# Designing a minibinder for a Xanthomonadales cysteine hydrolase

This site on a cysteine hydrolase from Xanthomonadales poses a problem of mixed chemistry. Hydrophobic side chains lie among histidines, arginines and aspartates, so a binder has to cover greasy surface while accommodating polar and charged neighbours. Ours is a 63-residue minibinder that presents two helices.

Target: MRHRSAARSRSRRSALLIIDMINRFDFPGGRDLARHAQAIAANVLRLREAHARKGWPVVYCNDNFGRWRSDFRTVVDACARSGDGAEVVGLLRPGAGDYFILKPKHSAFYATALDLLLRSLRVRRVVLCGIAGDSCVHATALDAHVRDYEVEIASDATASITTVRNRRSLATLAAAGVARVATAATLVRR

Starting binder: GLGLKSEEEAKQALIEALDIYMKALNASDDPGSPDYLTEAEMKALEALIVQIQKEYREFKAAS

Structure prediction before any mutation:
Amino acid sequence: MRHRSAARSRSRRSALLIIDMINRFDFPGGRDLARHAQAIAANVLRLREAHARKGWPVVYCNDNFGRWRSDFRTVVDACARSGDGAEVVGLLRPGAGDYFILKPKHSAFYATALDLLLRSLRVRRVVLCGIAGDSCVHATALDAHVRDYEVEIASDATASITTVRNRRSLATLAAAGVARVATAATLVRR
Amino acid sequence: GLGLKSEEEAKQALIEALDIYMKALNASDDPGSPDYLTEAEMKALEALIVQIQKEYREFKAAS
Repeated sequence: MRHRSAARSRSRRSALLIIDMINRFDFPGGRDLARHAQAIAANVLRLREAHARKGWPVVYCNDNFGRWRSDFRTVVDACARSGDGAEVVGLLRPGAGDYFILKPKHSAFYATALDLLLRSLRVRRVVLCGIAGDSCVHATALDAHVRDYEVEIASDATASITTVRNRRSLATLAAAGVARVATAATLVRR
Repeated sequence: GLGLKSEEEAKQALIEALDIYMKALNASDDPGSPDYLTEAEMKALEALIVQIQKEYREFKAAS
């Protein structure tokens, strides 16, 4: 039985938002982004496993790729079967205890149940990782911030088509006080 | 300052500025894009975003 005083850390508790890592990368710039996604995948897994060990929520926030008739299992299966993202799916395949949100636009909050889900889980802090740091991660960080979530972004578990765009996006979010930016190693020690 | 009169106005200004910034960053390799901003414009927008956040934080602290 877990020791209640040592395990009580609701103020430290976060939801991990894994953004768009389940992907085929079949768009312009997709090969470069896939290479960068492969490079960060181990750090995404580190964050995921740390959250799972603590009993903290893991939420896959994934683009529906314009396919309004799709569901998350269909997206996962398609990306696992072929395309430049199959290796990443092999490492990061969602487990039975993971939550998922299909999103039609950049932000995981836009026109989705994400805010309702996070409120029901009593989470006031989100850790963002995935792709792209200069698009979906950026938009999601902003939307979380204005909904009064504490936002952290794992710098070495995010990627964009270029490292310059990724670094600049994260630096601006940090300078604007939208998010705290830190490495996955720092964030798992929370 | 920026003429912002409330937390809600500051929040909306922050949302709009960071959205413009995100689009400009995504368009940085395409000067023909309607979203494209020059480096000088990007730096000015970065400075503006910092100022909007400062005012947003001040309104939130006052509530």

All structures and effects here are computed, and none is confirmed by experiment. Each step is compared with the current lead, the best design so far. Mutations are always in the binder.

## Contacts along both helices

Step 1. Binder Glu39, on helix 2, forms a salt bridge with target Arg168. Is mutating glutamate 39 to serine likely to reinforce the interaction?

Result: No, it is likely undermined. Ser39 finds no steady partner, and binder Tyr21 stops packing on target His138. Serine is probably too short, and lacks the charge, to replace the bridge.

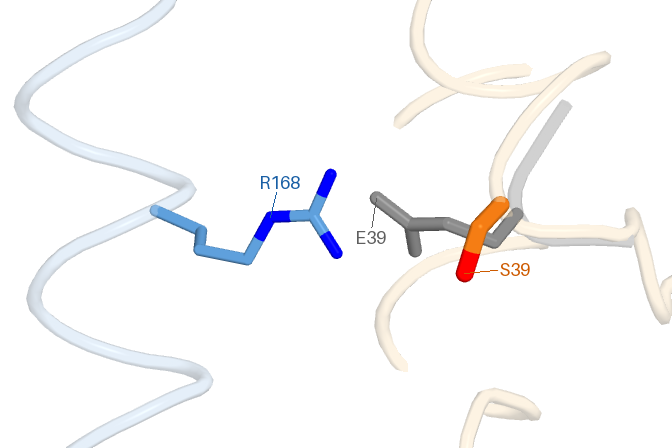
Glutamate 39 to serine beside target Arg168, with old side chains gray, new ones orange and target residues blue. Only one of the repeated predictions is pictured each time, with dashes for its possible hydrogen bonds; the text follows the consensus of the predictions, so the two can differ.

Step 2. Binder Leu25, on helix 1, rests against target Asp134, Arg165, Arg168 and Ser169. How does changing leucine 25 to aspartate alter the interaction?

Result: The predicted interaction is greatly diminished, and the binder cannot be placed with confidence. Despite the nearby arginines, a carboxylate may suffer from lost packing and repulsion by Asp134.

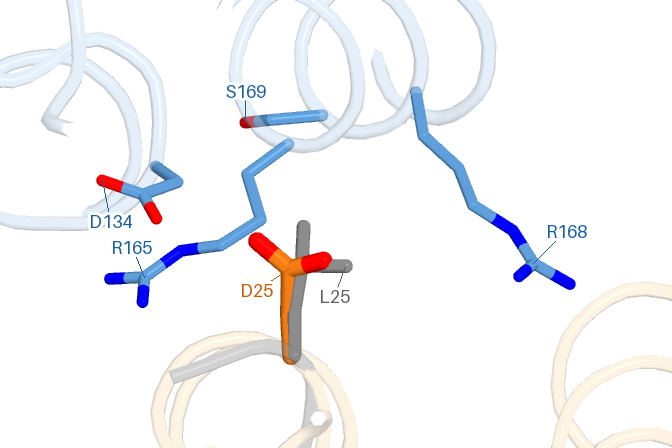
Leucine 25 to aspartate, overlaid on the earlier pose, with target Asp134, Arg165, Arg168 and Ser169.

Step 3. Binder Leu18 packs against target Leu142 and hydrogen-bonds through its backbone to His138, while binder Lys60 pairs with target Asp148. Are leucine 18 to alanine and lysine 60 to arginine tolerated together?

Result: No, much predicted affinity is lost. Ala18 still touches Leu142 but loses the hydrogen bond, and the binder's Ile15 and Met22 lose contact with target Val146 and His138, respectively. Arg60 keeps its salt bridge, making the smaller side chain at 18 the likelier cause, though neither mutation is tested alone.

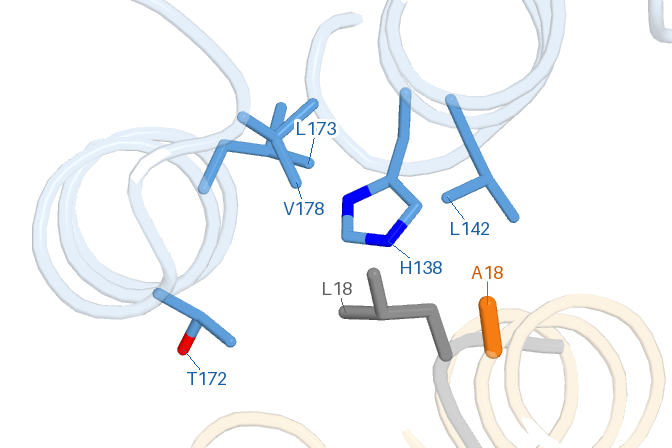
Leucine 18 to alanine, with target His138, Leu142 and Leu173.

Step 4. Binder Ile15 covers target Leu142 and Val146, and Glu39 pairs with target Arg168. With isoleucine 15 to glutamine and glutamate 39 to arginine, does the variant bind less well than the current lead?

Result: Yes, it is predicted to bind far less well, and no reliable pose emerges. Arg39 could repel Arg168, and Gln15 brings an amide to a hydrophobic patch. This step cannot separate the effects.

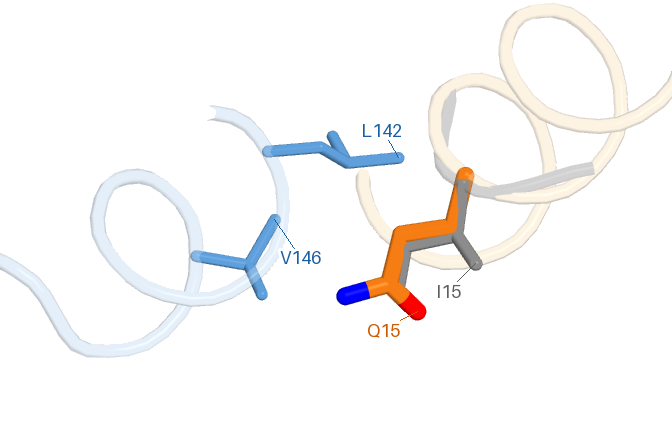
Isoleucine 15 to glutamine, overlaid on the earlier pose, with target Leu142 and Val146.

## Helix 1 and its neighbours

Step 5. Binder Met22 nestles against target His106, Ser135 and His138, and binder Asn26 hydrogen-bonds to the backbone of target Asp134. After methionine 22 to glutamine and asparagine 26 to lysine, does the binder hold on as well as before?

Result: No, its predicted hold is much weaker. Gln22 keeps His138 and bonds to the Ser135 backbone, but leaves His106. Lys26 rests on Ser135 without the Asp134 bond, and binder Leu18 loses its bond to His138. The new contacts apparently cannot replace the original fit.

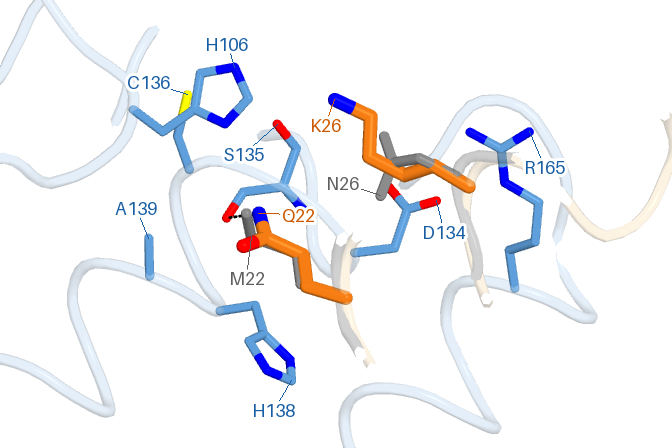
Methionine 22 to glutamine and asparagine 26 to lysine, with target His106, Asp134, Ser135 and His138.

Step 6. Binder Ile20 has no steady contact with the target. What would you expect isoleucine 20 to arginine to do to binding, if anything?

Result: Probably strengthen it, and this variant becomes the current lead. Arg20 has no steady partner either, although binder Asn26 gains another hydrogen bond to target Asp134. The contacts offer no direct explanation.

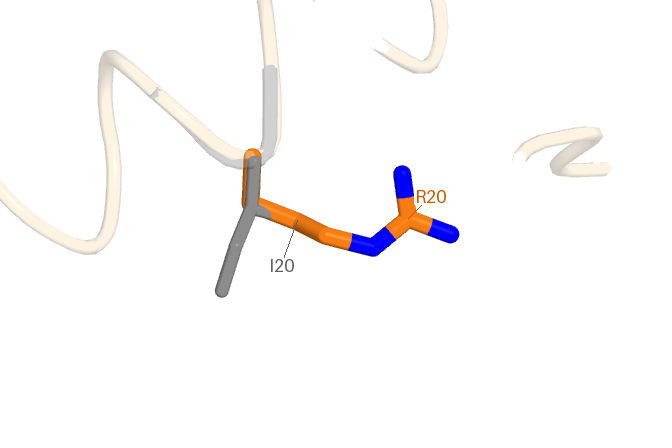
Isoleucine 20 to arginine, with no target residue near enough to draw.

## Around target Ala176, Thr172 and His138

Step 7. Binder Gln53, on helix 2, lies against target Ala176. Is glutamine 53 to alanine likely to reinforce the interaction?

Result: Yes, it is likely reinforced, and Ala53 is carried forward. It still packs on Ala176. Binder Leu18 now reaches target Leu173, binder Ile49 meets target Thr172, and binder Arg57 bonds to the Ala176 backbone. A smaller side chain may let the helices settle closer.

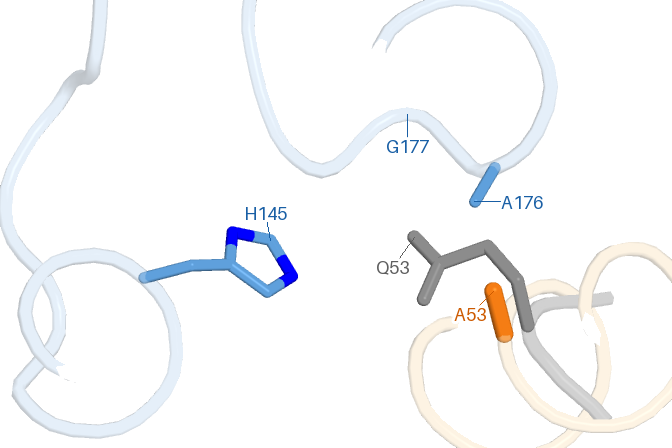
Glutamine 53 to alanine, with target His145, Ala176 and Gly177.

Step 8. Binder Tyr21 packs on target His138 and Thr172 and hydrogen-bonds to the latter. Binder Leu25 touches target Asp134, Arg168 and Ser169. How do tyrosine 21 to glutamine and leucine 25 to tyrosine alter the interaction?

Result: It is greatly diminished in the prediction. Gln21 keeps the same partners, and Tyr25 adds target Arg165 and a bond to the Ser169 backbone. However, binder Asn26 loses its bond to the Asp134 backbone, and binder Met42 leaves Arg168. Crowding at 25 or losing the ring at 21 could be responsible.

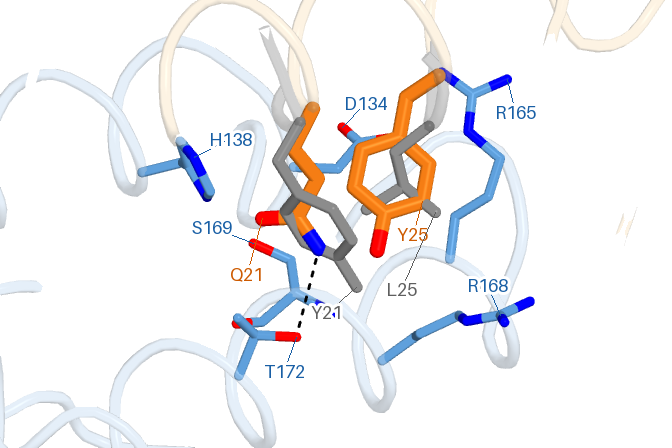
Tyrosine 21 to glutamine and leucine 25 to tyrosine, with target Asp134, His138, Arg168, Ser169 and Thr172.

Step 9. Binder Asp19 has no steady partner, while Tyr21 sits against target His138 and bonds to Thr172. Are aspartate 19 to asparagine and tyrosine 21 to histidine tolerated?

Result: Yes, predicted affinity even improves, and both join the current lead. Asn19 only grazes target Leu142. His21 packs on His138 and Thr172, now hydrogen-bonding to His138. Binder Leu18 trades its His138 bond for packing, and binder Glu46 gains a bond to Thr172 and packing on target Arg168. The compact ring may allow a better polar network.

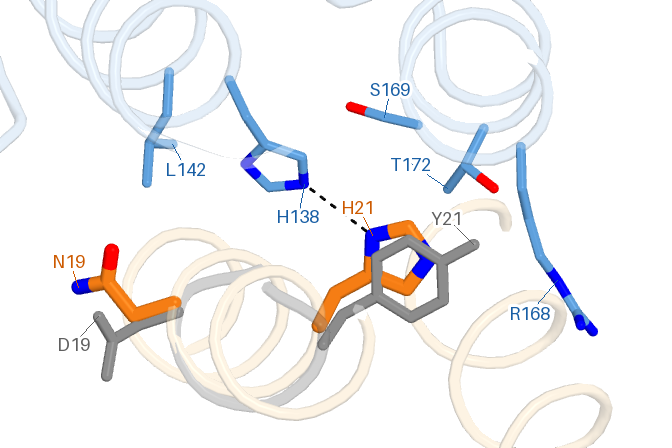
Aspartate 19 to asparagine and tyrosine 21 to histidine, with target His138, Leu142 and Thr172.

## The target-facing side of helix 2

Step 10. Binder Asn19 and Lys43 just brush target Leu142 and Arg168, respectively. With asparagine 19 to aspartate and lysine 43 to arginine, does the variant bind less well?

Result: No, it is predicted to bind about as well, and the current lead stays. Asp19 has no steady contact and Arg43 remains marginal, suggesting that both positions are peripheral.

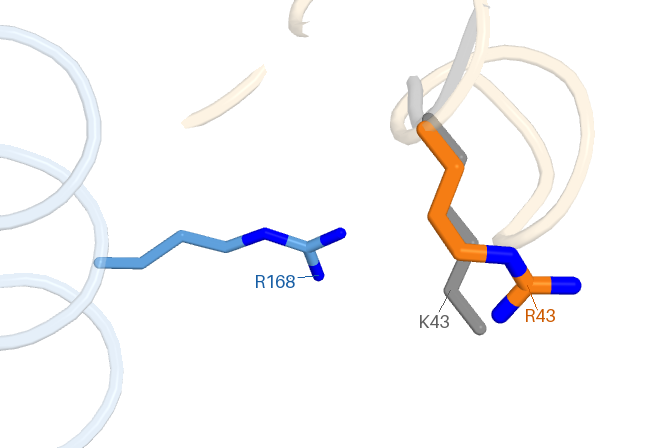
Lysine 43 to arginine beside target Arg168.

Step 11. Binder Glu46 packs and forms a salt bridge with target Arg168, and hydrogen-bonds to Thr172. After glutamate 46 to leucine, does the binder hold on as well?

Result: No, it is expected to hold far less well. Leu46 packs on target Leu142 and Thr172 but supplies neither polar link. The binder's Leu18, Met22 and Leu25 also lose contacts, so the glutamate probably helps position the whole binder.

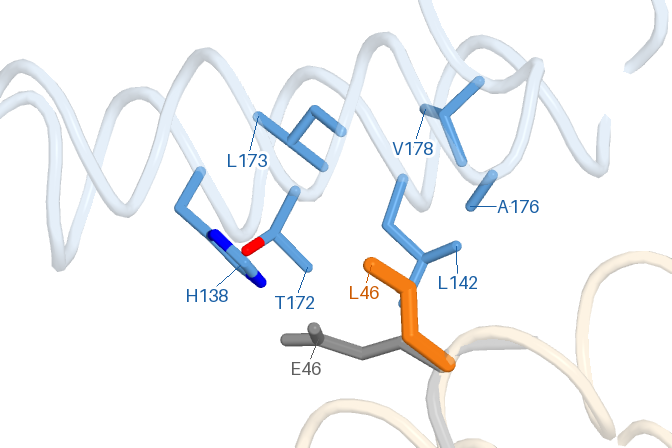
Glutamate 46 to leucine, with the old binder overlaid on the new pose, near target His138, Leu142 and Thr172.

Step 12. Binder Ala53 sits against target Ala176. What would you expect alanine 53 to glycine to do to binding?

Result: Probably little or nothing, and Ala53 stays. Gly53 makes only light contact, and binder Glu46 loses its bond to target Thr172. Being small seems to matter more here than the methyl group does.

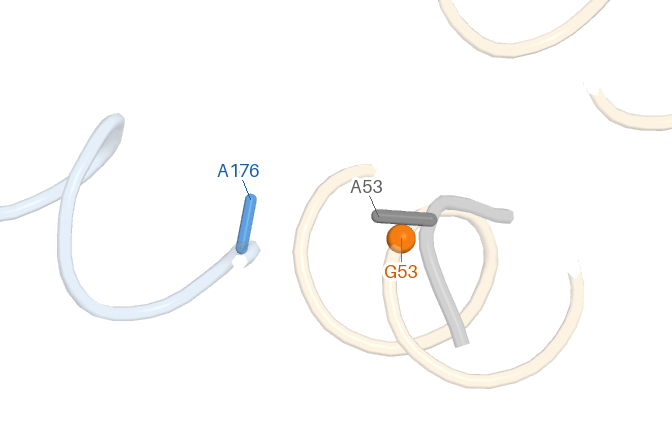
Alanine 53 to glycine beside target Ala176.

## Helix 1 beside target Leu142 and Asp134

Step 13. Binder Ile15 packs on target Leu142 and Val146, and binder Asn19 skims Leu142. Are isoleucine 15 to glutamine and asparagine 19 to serine likely to reinforce the interaction?

Result: No, it is likely left as is, so neither is kept. Gln15 retains only Leu142, and Ser19 has no steady partner. This tolerance points toward Arg39 as the problem in step 4, although the surrounding design has changed.

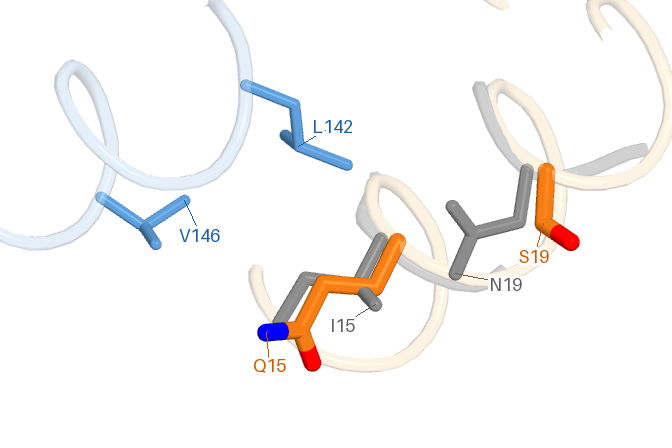
Isoleucine 15 to glutamine and asparagine 19 to serine, with target Leu142 and Val146.

Step 14. Binder Leu25 packs on target Asp134, Arg168 and Ser169, and its backbone bonds to Arg165. How does leucine 25 to aspartate alter the interaction in the current lead?

Result: The predicted interaction is diminished, though less severely than in step 2. Asp25 touches Arg165 but sits near the like-charged Asp134, and binder His21 loses its bond to target His138. Repulsion and reduced packing again seem likely causes.

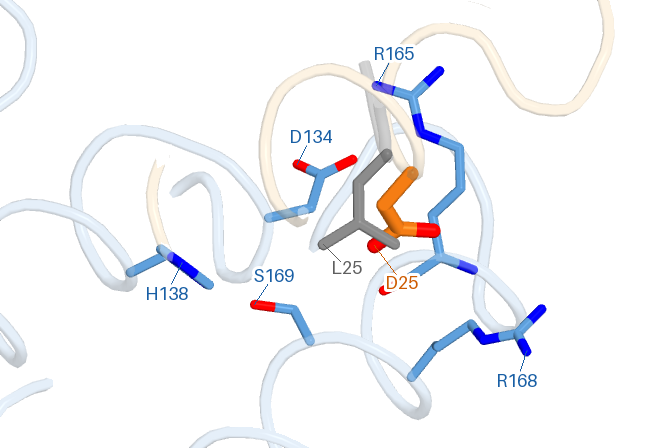
Leucine 25 to aspartate, with target Asp134, His138, Arg165 and Arg168.

Step 15. Binder Asn19 lightly touches target Leu142. Is asparagine 19 to aspartate tolerated on its own?

Result: Yes, predicted affinity is about unchanged, and the current lead stays. Asp19 makes no steady contact. Since this reversal costs little, His21 probably accounts for the gain in step 9.

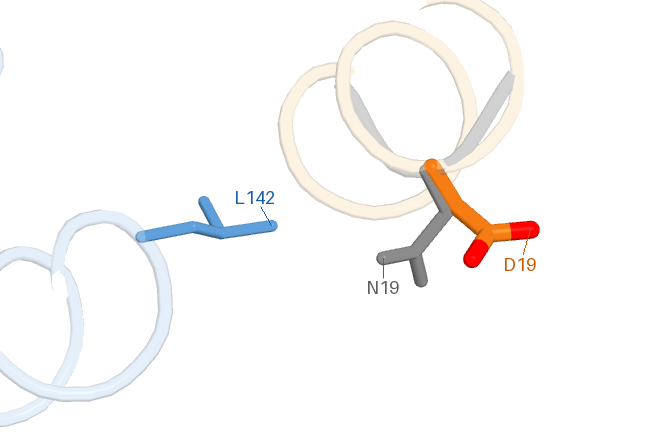
Asparagine 19 to aspartate beside target Leu142.

## The whole interface

The best design comes from step 9 and carries Asn19, Arg20, His21 and Ala53. It has a confidently modelled interface and is predicted to bind far better than the starting design.

Final binder: GLGLKSEEEAKQALIEALNRHMKALNASDDPGSPDYLTEAEMKALEALIVQIAKEYREFKAAS

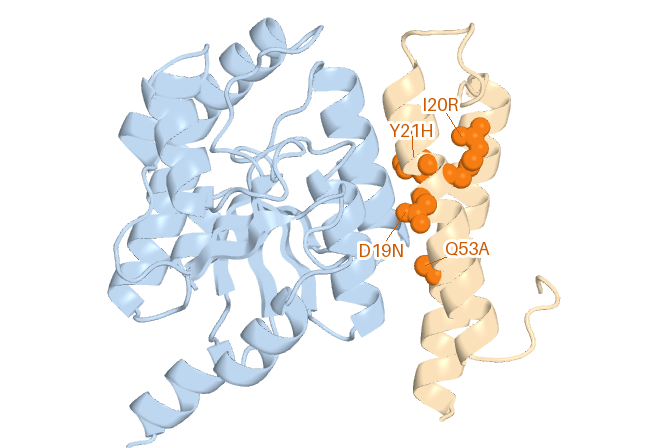
The final complex, with the target pale blue, the binder pale orange and side chains changed from the start as orange spheres.

On helix 1, the predictions favor leucine at 25 beside target Asp134, and histidine at 21 against target His138 and Thr172. They also support keeping Leu18, Met22 and Asn26, though these are changed only in paired mutations. Arginine at 20 is favored for unclear reasons, while positions 15 and 19 appear more forgiving.

On helix 2, they favor glutamates at 39 and 46 to pair with target Arg168, and a small residue at 53 facing target Ala176. They argue against a negative charge at 25, against giving up either glutamate, and probably against a positive charge at 39.